The target was type III secretion specific chlamydia chaperone 1, from Parachlamydia.

Target sequence: MQLEEILREYGRRKGIGKLELDDEGICRLMINKTSTISFEKSLFDNGFFIYTSVGILPVDKEKELSLSALIGNLFGKETGQAHLGYEPNSRSLVLFTFISYEGLTYSKFNSDFEEFIYYMLYWISKFEELKSESGESTKKGLYHPIDEKNKNIFYA

Starting minibinder sequence: QRPPGPPYFIVAFGIRDEKDLEVDDPEIEAELRAAIKAGDPAKIKELLEELLKKLNAAGIPAKLIELN

Folding the sequences together gives this model.
Amino acid sequence: MQLEEILREYGRRKGIGKLELDDEGICRLMINKTSTISFEKSLFDNGFFIYTSVGILPVDKEKELSLSALIGNLFGKETGQAHLGYEPNSRSLVLFTFISYEGLTYSKFNSDFEEFIYYMLYWISKFEELKSESGESTKKGLYHPIDEKNKNIFYA
Amino acid sequence: QRPPGPPYFIVAFGIRDEKDLEVDDPEIEAELRAAIKAGDPAKIKELLEELLKKLNAAGIPAKLIELN
């Protein structure tokens, strides 16, 4: 399946209307009014990118946050199939992944995209914690035991 | 790899033009941040439902989406 078909099917199945590439060849999805996820065809490879900013590096914590990102990138330890990169003009830490068209089904896309959203939310929360604390913060894991009162919860 | 866990929720919509971004609620955002820090899943979902209502009232076809 190609990106346009994937986006149309995702919009239809999730009930968020028709998702289309804009005049710049990009589709943007807003999540929780805090995050914009972009879908963009690759110019060189047979597939597309999914990407989002997970935060802007503050000058006084640049070294600490950059090291945390490098540690989390190692073998996908805290990024899964995605990667963290640094965009120097905006000073933005960017989570991104490449999705190949080869053998791509909607089910495979949906699984990969849910994983991407999970790590996006993980890093947004981790980044906010590290920005606001001076070294003792123990961030709760993204996994919690099931709450017997509520089994549908958001984690960060 | 993603740790196993219960399903979770997001509020999502496709951005069609810049006015879709003008629906802003700093209070909901601050409360959501606090509920995440507290590990309060019921409060998180409540705040996402409140956000959804505001977006829908502004004519944005947002949805609450369950992820696994």

All structures and binding outcomes described here were computed, and none was measured.

## Round 1: Y8F, A12P, P41A

The swaps Y8F, A12P and P41A, compared with the starting design, were predicted to reduce affinity greatly. Binder Tyr8, on the first strand, had hydrogen-bonded to the backbone of target Glu114 and rested against Leu121. Binder Ala12 had grazed target Ile16, Met30 and Ile31, while Pro41, in the binder's third helix, had met target Ile153.

The variant could not be placed reliably. Proline lacks a backbone amide hydrogen, so at position 12 it may have disturbed the strand that paired with the target, although no swap was isolated. The starting design remained the incumbent, the best design so far.

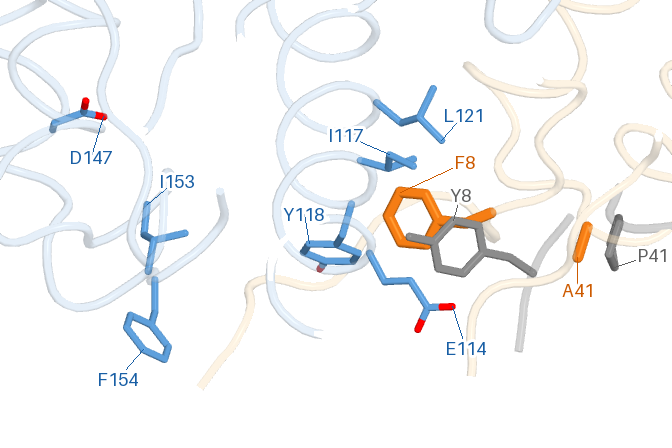
Y8F and P41A near target Glu114, Leu121 and Ile153, with old side chains in gray, new ones in orange and target residues in blue. Here and below, any dashes link polar atoms that lie close in one sampled model; the description keeps to bonds found in a majority of the models.

## Round 2: V23I, K45A, L51F

The prediction for V23I, K45A and L51F was strongly affinity-reducing. The backbone of binder Val23, in a loop, had hydrogen-bonded to target Lys33. In the binder's third helix, Leu51 had lain against target Asn32 and Lys33, whereas Lys45 had no lasting contact. A bulkier ring at position 51 may have fitted poorly, but no dependable complex emerged to show this, and the swaps were dropped.

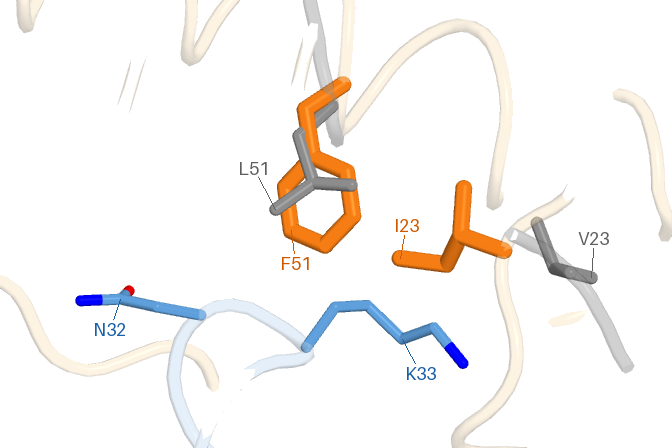
L51F and V23I, overlaid on the earlier pose, beside target Asn32 and Lys33.

## Round 3: P61I, K63M

Where P61I and K63M were made, predicted affinity fell steeply. Binder Lys63, on the second strand, had leaned on target Gly15 and Ile16, which binder loop residue Pro61 only brushed. The swaps removed a backbone constraint and a positive charge in exchange for hydrophobic side chains. The variant's position was too uncertain to reveal which change mattered, and the incumbent stood.

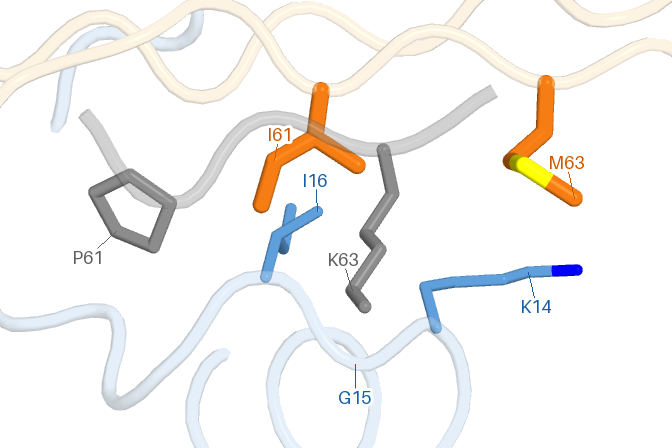
K63M and P61I, overlaid on the earlier pose, beside target Lys14, Gly15 and Ile16.

## Round 4: P7G, Y8K, N68Q

Relative to the incumbent, P7G, Y8K and N68Q did not appreciably alter the modelled association. Binder position 7 had no persistent contact before or after, and Lys8 gave up the tyrosine's contacts with target Glu114 and Leu121. As the pose shifted, however, the backbone of binder Gln68 bonded to target Glu114. Binder Pro3 also gained a backbone hydrogen bond to target Tyr118 and contact with Tyr119 and Tyr122. These gains may have offset the loss, suggesting that Tyr8 was replaceable. The swaps were not carried forward.

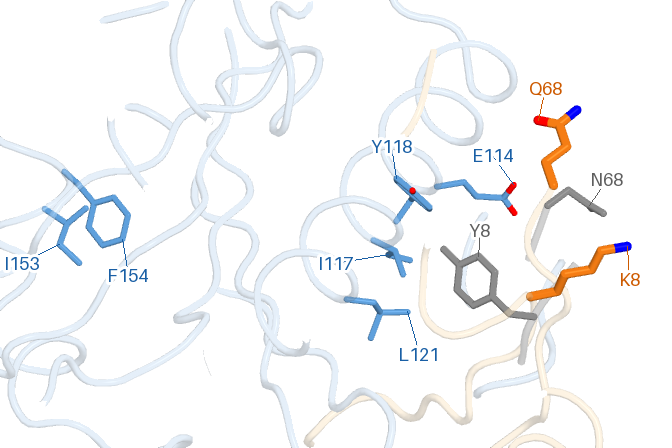
Y8K and N68Q with target Glu114, Ile117, Tyr118 and Leu121.

## Round 5: I44L, E66D

The variant carrying I44L and E66D was flagged as probably far looser than the incumbent. Binder Ile44, in the third helix, had touched target Phe154, and binder Glu66, on the second strand, had scarcely reached target Glu114. Both swaps conserved chemical character, changing only branching or length, yet no reliable binding mode was found. The contacts did not explain so large an effect, and neither swap was kept.

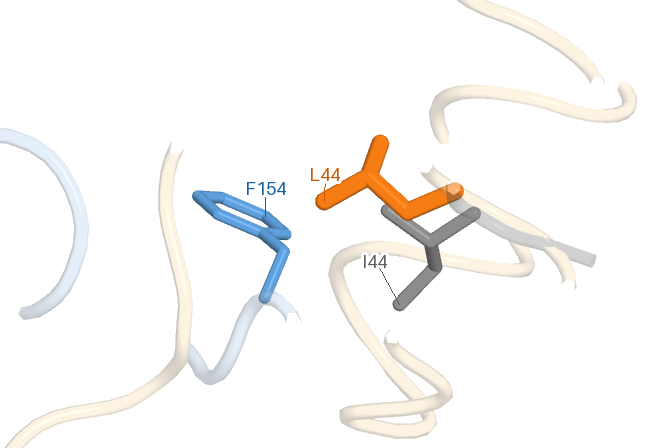
I44L, overlaid on the earlier pose, next to target Phe154.

## Round 6: A12V, P41E

Together, A12V and P41E were predicted to lower affinity sharply against the incumbent. Valine enlarged binder position 12 near target Ile16, Met30 and Ile31, while glutamate put a charge where binder Pro41 had met target Ile153. A carboxylate would suit that nonpolar neighbour poorly, and the proline may also have shaped its helix. Without a trustworthy complex these remained conjectures, and the incumbent was retained.

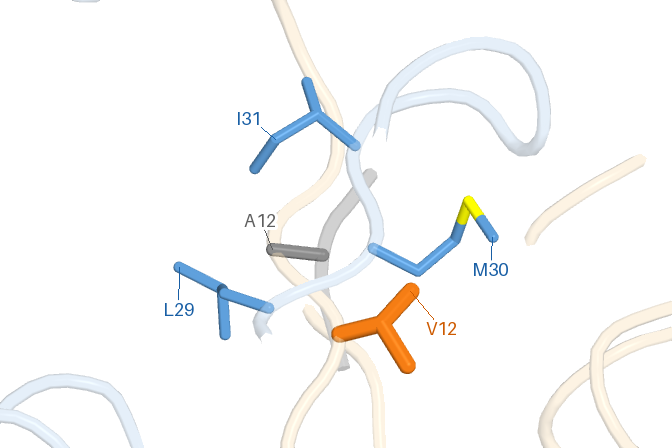
A12V, overlaid on the earlier pose, near target Leu29, Met30 and Ile31.

## Round 7: V11I, K45E, L51E

The computed verdict on V11I, K45E and L51E was affinity-reducing. Binder Ile11 preserved the valine's backbone hydrogen bonds with target Asn32, and position 45 still had no stable contact. Binder Glu51 formed a salt bridge with target Lys33 but lost the leucine's packing against Asn32. In the shifted pose, target Lys33 also lost its contact with binder Phe13 and its bond to the backbone of binder Leu21. The new charge pair apparently did not repay these losses, and the set was discarded.

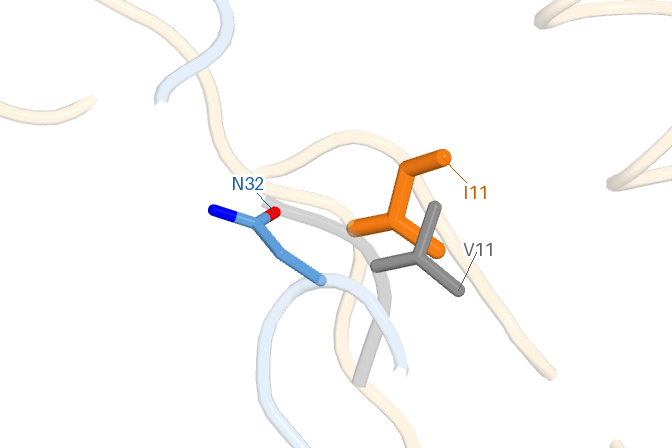
V11I beside target Asn32.

## Round 8: Y8V, G14P, P61Q

With Y8V, G14P and P61Q in place, predicted affinity climbed. The pose shifted, and binder Val8 settled against target Tyr118 and Tyr143, replacing the tyrosine's contacts with Glu114 and Leu121. Further along the first strand, Gly14 had only skimmed target Leu19, Arg28 and Leu29, whereas Pro14 pressed against target Ile16 and Leu19. Binder Gln61 hydrogen-bonded to the backbone of target Gly15 and lay against Ile16, and the unchanged binder Arg16 gained bonds to the backbone of target Ile16 and Lys18.

Valine favors strands, proline adds rigidity and nonpolar surface, and glutamine offers an amide for hydrogen bonding. Any of these could have contributed. All three swaps passed into the new incumbent.

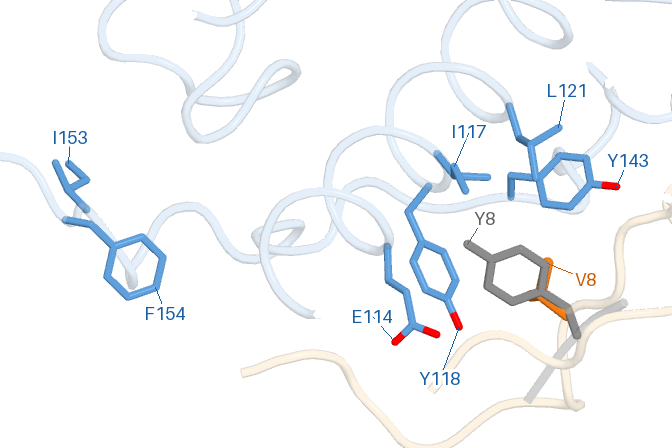
Y8V among target Glu114, Tyr118, Leu121 and Tyr143.

## Round 9: A62M, K63Q

Relative to the new incumbent, A62M and K63Q greatly weakened the predicted association. Binder loop residue Ala62 had made glancing contact with target Ile16, and binder Lys63 had covered target Gly15 and Ile16. The variant yielded no credible placement. As in round 3, losing Lys63 accompanied a large decline, although crowding by the methionine was also plausible. Both swaps were set aside.

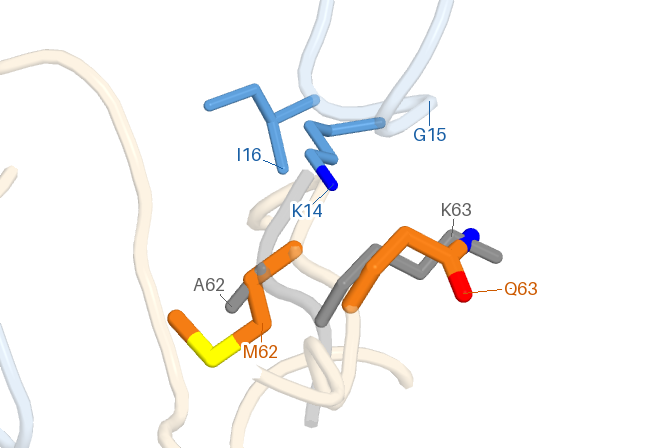
K63Q and A62M near target Lys14, Gly15 and Ile16.

## Round 10: P41L, Q61V, L67K

The combination of P41L, Q61V and L67K was expected to bind much more loosely than the incumbent. Binder Pro41 had by now come to rest on target Leu142. Binder Leu67, on the second strand, had fitted against Glu114, Ile117 and Tyr118 of a target helix, with a backbone bond to Tyr118. Lysine brought charge to that partly hydrophobic patch, and valine could not reproduce the side-chain bond from binder Gln61 to target Gly15. Either might have hurt, but the new geometry was unresolved, and the incumbent stayed.

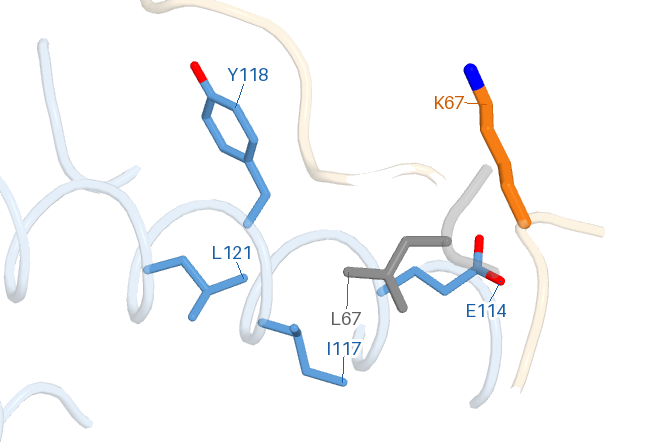
L67K with target Glu114, Ile117, Tyr118 and Leu121.

## Round 11: V11A, R16M

V11A and R16M, compared with the incumbent, were predicted to reduce affinity. Binder Ala11 kept the hydrogen bonds to target Asn32, which ran through the binder's backbone. Binder Met16, however, only grazed target Lys18, where arginine had bonded to the backbone of Ile16 and Lys18. Methionine has no side-chain donor, making this the likelier cause. New contacts from binder Gln1, Pro3 and Glu29 to target Tyr119, Tyr118 and Lys33, respectively, evidently did not compensate, and the swaps were dropped.

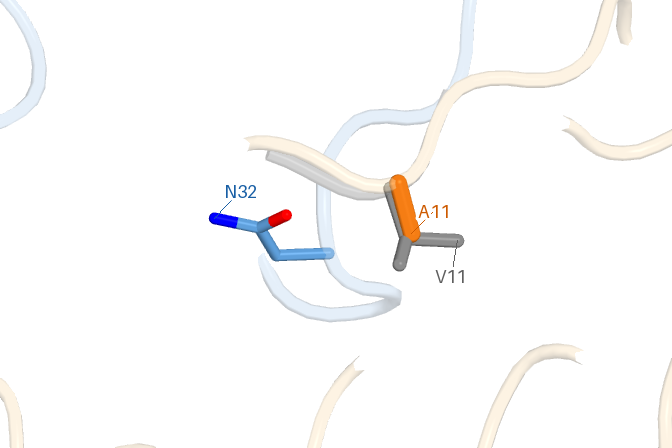
V11A beside target Asn32.

## Round 12: V11F, V23D, E66Y

V11F, V23D and E66Y were computed to be strongly affinity-reducing. Binder Val11 and Val23 had used their backbones to engage target Asn32 and Lys33, respectively, while binder Glu66 had marginal contact with target Glu114. Added aromatic bulk and a new loop charge might have disturbed the fold that positioned those backbones. No convincing complex was available to check this, and the incumbent was unchanged.

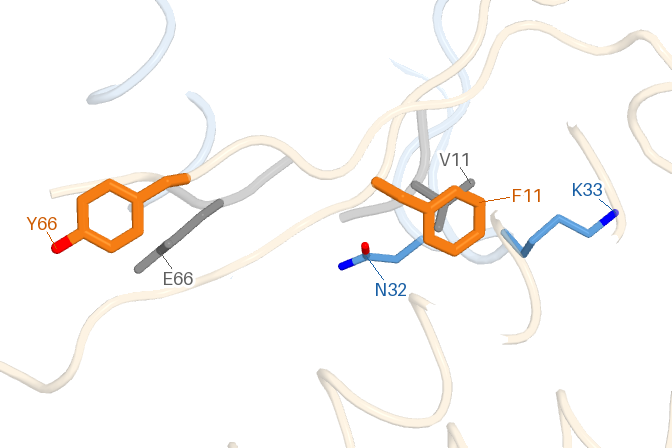
V11F and E66Y with target Asn32 and Lys33.

## Round 13: A12L, L67K

Where A12L and L67K were made, modelled affinity dropped markedly. Binder Leu12 reached target Tyr10, Ile16, Leu29 and Ile31, a hydrophobic pocket that alanine had hardly entered. Binder Lys67 stayed against target Glu114 and Ile117 and formed a salt bridge with the former, but lost Tyr118.

Although binder Pro3 gained contact with target Tyr118, binder Val8 lost it. The bond from binder Gln61 to target Gly15 also disappeared, as did the packing of binder Ile65 against target Lys14. L67K had now featured in two large declines, which cast suspicion on it without clearing A12L. Neither was adopted.

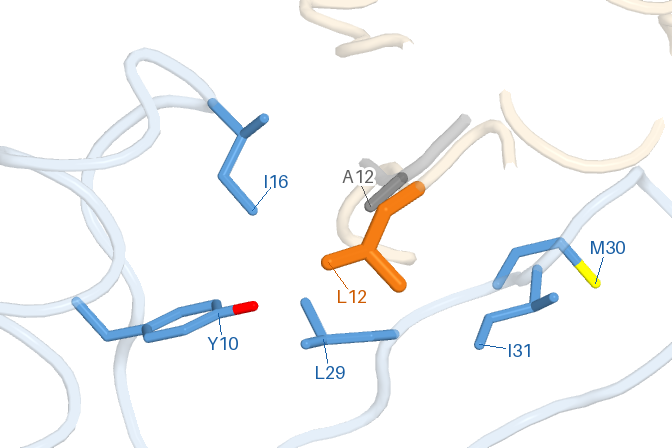
A12L among target Tyr10, Ile16, Leu29 and Ile31.

## Round 14: F13L, L51W, L67P

Against the incumbent, F13L, L51W and L67P severely weakened the computed association. Binder Phe13, on the first strand, had paired its backbone with target Met30 and lain across Met30 and Lys33. Binder Leu51 had adjoined target Asn32 and Lys33, and binder Leu67 the target helix around Ile117. The swaps removed an aromatic ring, crowded a helix position and put proline into a strand. Each could have been harmful, but the variant had no well-defined placement and was discarded.

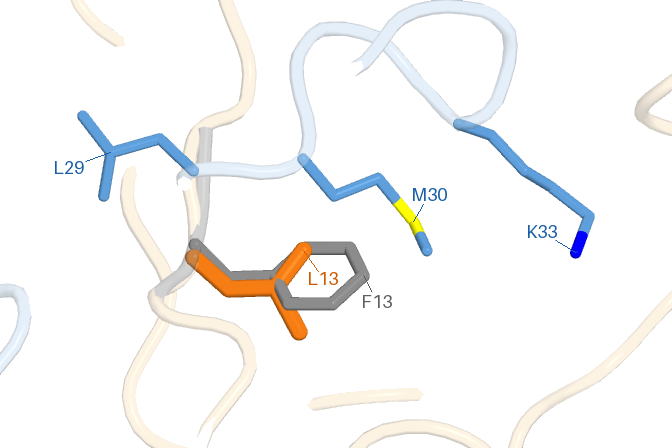
F13L near target Leu29, Met30 and Lys33.

## Round 15: I10T, L51F

I10T with L51F was flagged as probably far looser than the incumbent. Binder Ile10, on the first strand, had bridged target Ile31 and Ile117, a nonpolar setting ill suited to threonine's smaller, hydroxyl-bearing side chain. Yet L51F, beside target Asn32 and Lys33, had also accompanied the decline in round 2. With the bound structure uncertain, the two effects could not be separated, and the incumbent stood.

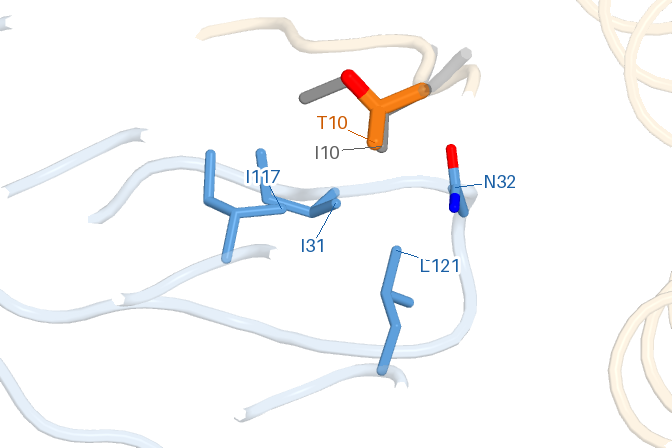
I10T with target Ile31, Asn32, Ile117 and Leu121.

## Round 16: F13M, L21D, L48V

F13M, L21D and L48V were predicted to leave affinity far below the incumbent's. Binder Met13 retained backbone pairing and packing with target Met30 but no longer reached Lys33. Asp21, in the binder's first helix, lost the backbone bond to that lysine, and the shorter Val48, in the third helix, withdrew to the fringe of target Asn32.

Binder Pro3 and Leu32 gained contacts, while binder Val8 lost target Tyr118 and binder Gln61 lost its bond to target Gly15. The pattern suggested a poorer grip on the target's Asn32–Lys33 loop, with effects spreading beyond it. None of the swaps was kept.

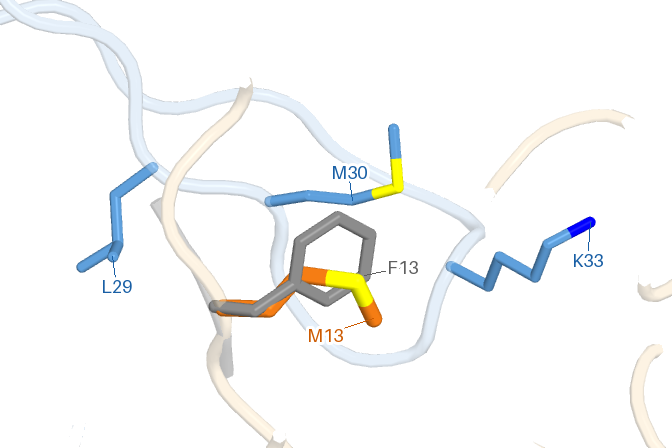
F13M near target Leu29, Met30 and Lys33.

## Round 17: I10L, P41Y

The prediction for I10L and P41Y was strongly affinity-reducing. Binder Leu10 still met target Ile31 and Ile117, and binder Tyr41 still met target Leu142, so the local contacts offered little explanation. Elsewhere, target Tyr118 exchanged binder Val8 for Pro3, and binder Arg16 lost its bond to the backbone of target Ile16. Altered side-chain shapes may have subtly changed the fit. The incumbent was retained.

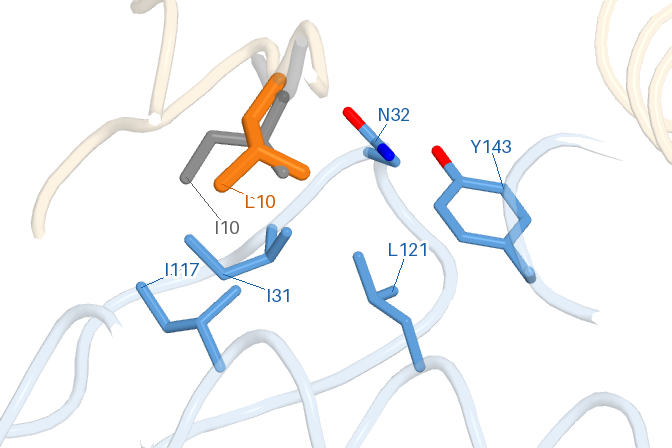
I10L with target Ile31, Ile117, Leu121 and Tyr143.

## Round 18: G5I, A12I

Where G5I and A12I were made, predicted affinity rose. Gly5, in the binder's amino-terminal loop, had made no sustained contact, whereas Ile5 lay along target Glu114, Glu115 and Tyr118. Binder Ile12 occupied the pocket of target Tyr10, Ile16, Leu29 and Ile31. In addition, binder Arg2 gained a salt bridge with target Glu115, and binder Pro3 met target Ile146 and Asp147.

Ile5 may have anchored a flexible terminus, while Ile12 combined hydrophobic bulk with a preference for strands. Valine and leucine at position 12 had appeared in much poorer designs, leucine despite reaching the same pocket. Their companion swaps differed, however, so neither pocket filling nor isoleucine's shape could be credited alone. Both swaps entered the incumbent.

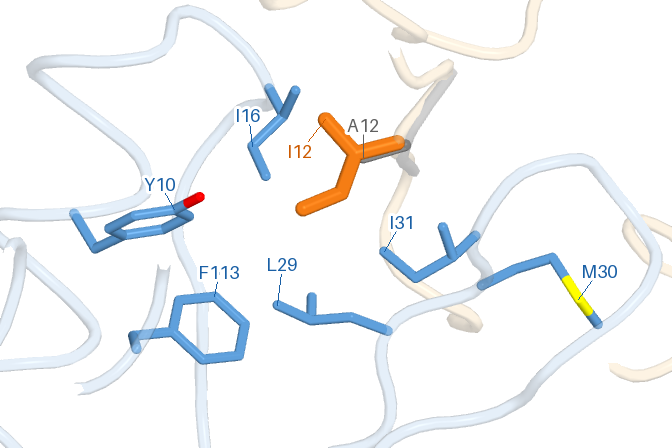
A12I among target Tyr10, Ile16, Leu29, Ile31 and Phe113.

## Round 19: R2V, L51V, L67F

Relative to that incumbent, R2V, L51V and L67F weakened the predicted association. Binder Arg2 had formed salt bridges with target Asp112 and Glu115 and bonded to the backbone of Ser111, whereas uncharged Val2 merely brushed target Ile146 and Glu148. Binder Val51 kept only a faint contact with target Lys33, and binder Phe67 held target Glu114 and Ile117 but not Tyr118.

Binder Ile10 gained target Asn32, but binder Pro3 lost target Ile146 and Asp147, and binder Ile5 lost target Glu114. Lost charge pairing and thinner packing were both plausible causes, and the swaps were rejected.

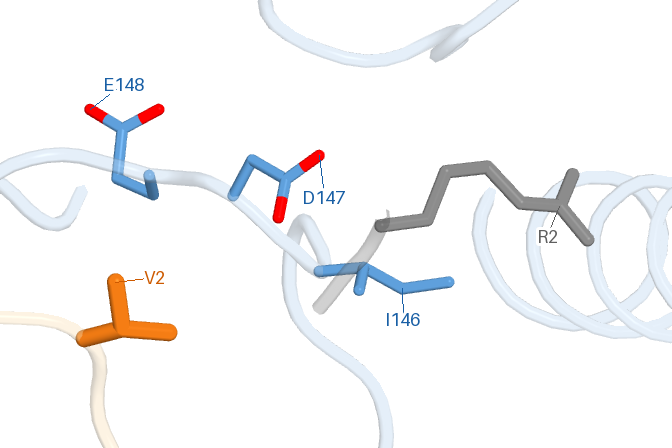
R2V near target Ile146, Asp147 and Glu148, with the old binder overlaid on the new pose.

## The resulting design

The best design was that of round 18, which carried G5I, Y8V, A12I, G14P and P61Q and was predicted to bind far better than the start.

Final sequence: QRPPIPPVFIVIFPIRDEKDLEVDDPEIEAELRAAIKAGDPAKIKELLEELLKKLNAAGIQAKLIELN

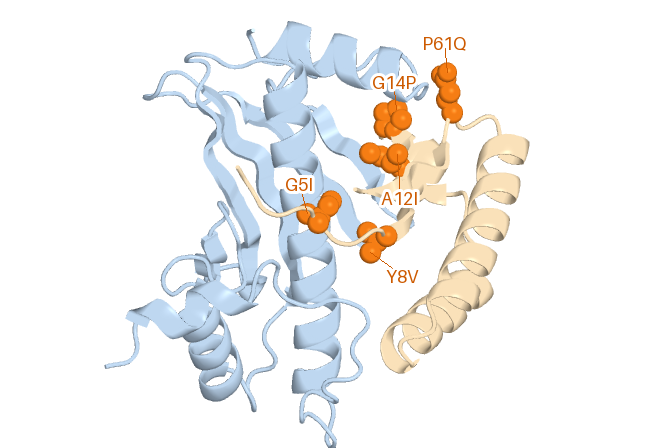
The whole final complex, with the target in pale blue, the binder in pale orange and side chains that differ from the start as orange spheres.

The predictions favored a binder whose backbone, at Val11, Phe13 and Ile15, paired with target Asn32, Met30 and Arg28. Nonpolar side chains flanked this pairing: binder Ile10 between target Ile31 and Ile117, Ile12 in the pocket beside target Tyr10, Phe13 across target Met30 and Lys33, and Pro14 against target Ile16 and Leu19. Aliphatic residues at binder positions 5, 8 and 67 gathered around target Tyr118, while binder Leu48 and Leu51 supported the target's Asn32 loop.

Long polar side chains were favored at the margins, with binder Arg2 facing target Asp112 and Glu115, Arg16 donating hydrogen bonds to the target backbone, and Gln61 and Lys63 lying over target Ile16. The predictions disfavored designs that put proline at binder position 12 or 67, or replaced binder Ile10, Phe13, Pro41, Leu51, Lys63, Leu67 or either arginine, even when a new salt bridge took the place of packing. Because swaps always came in groups, each single-position preference remained an inference.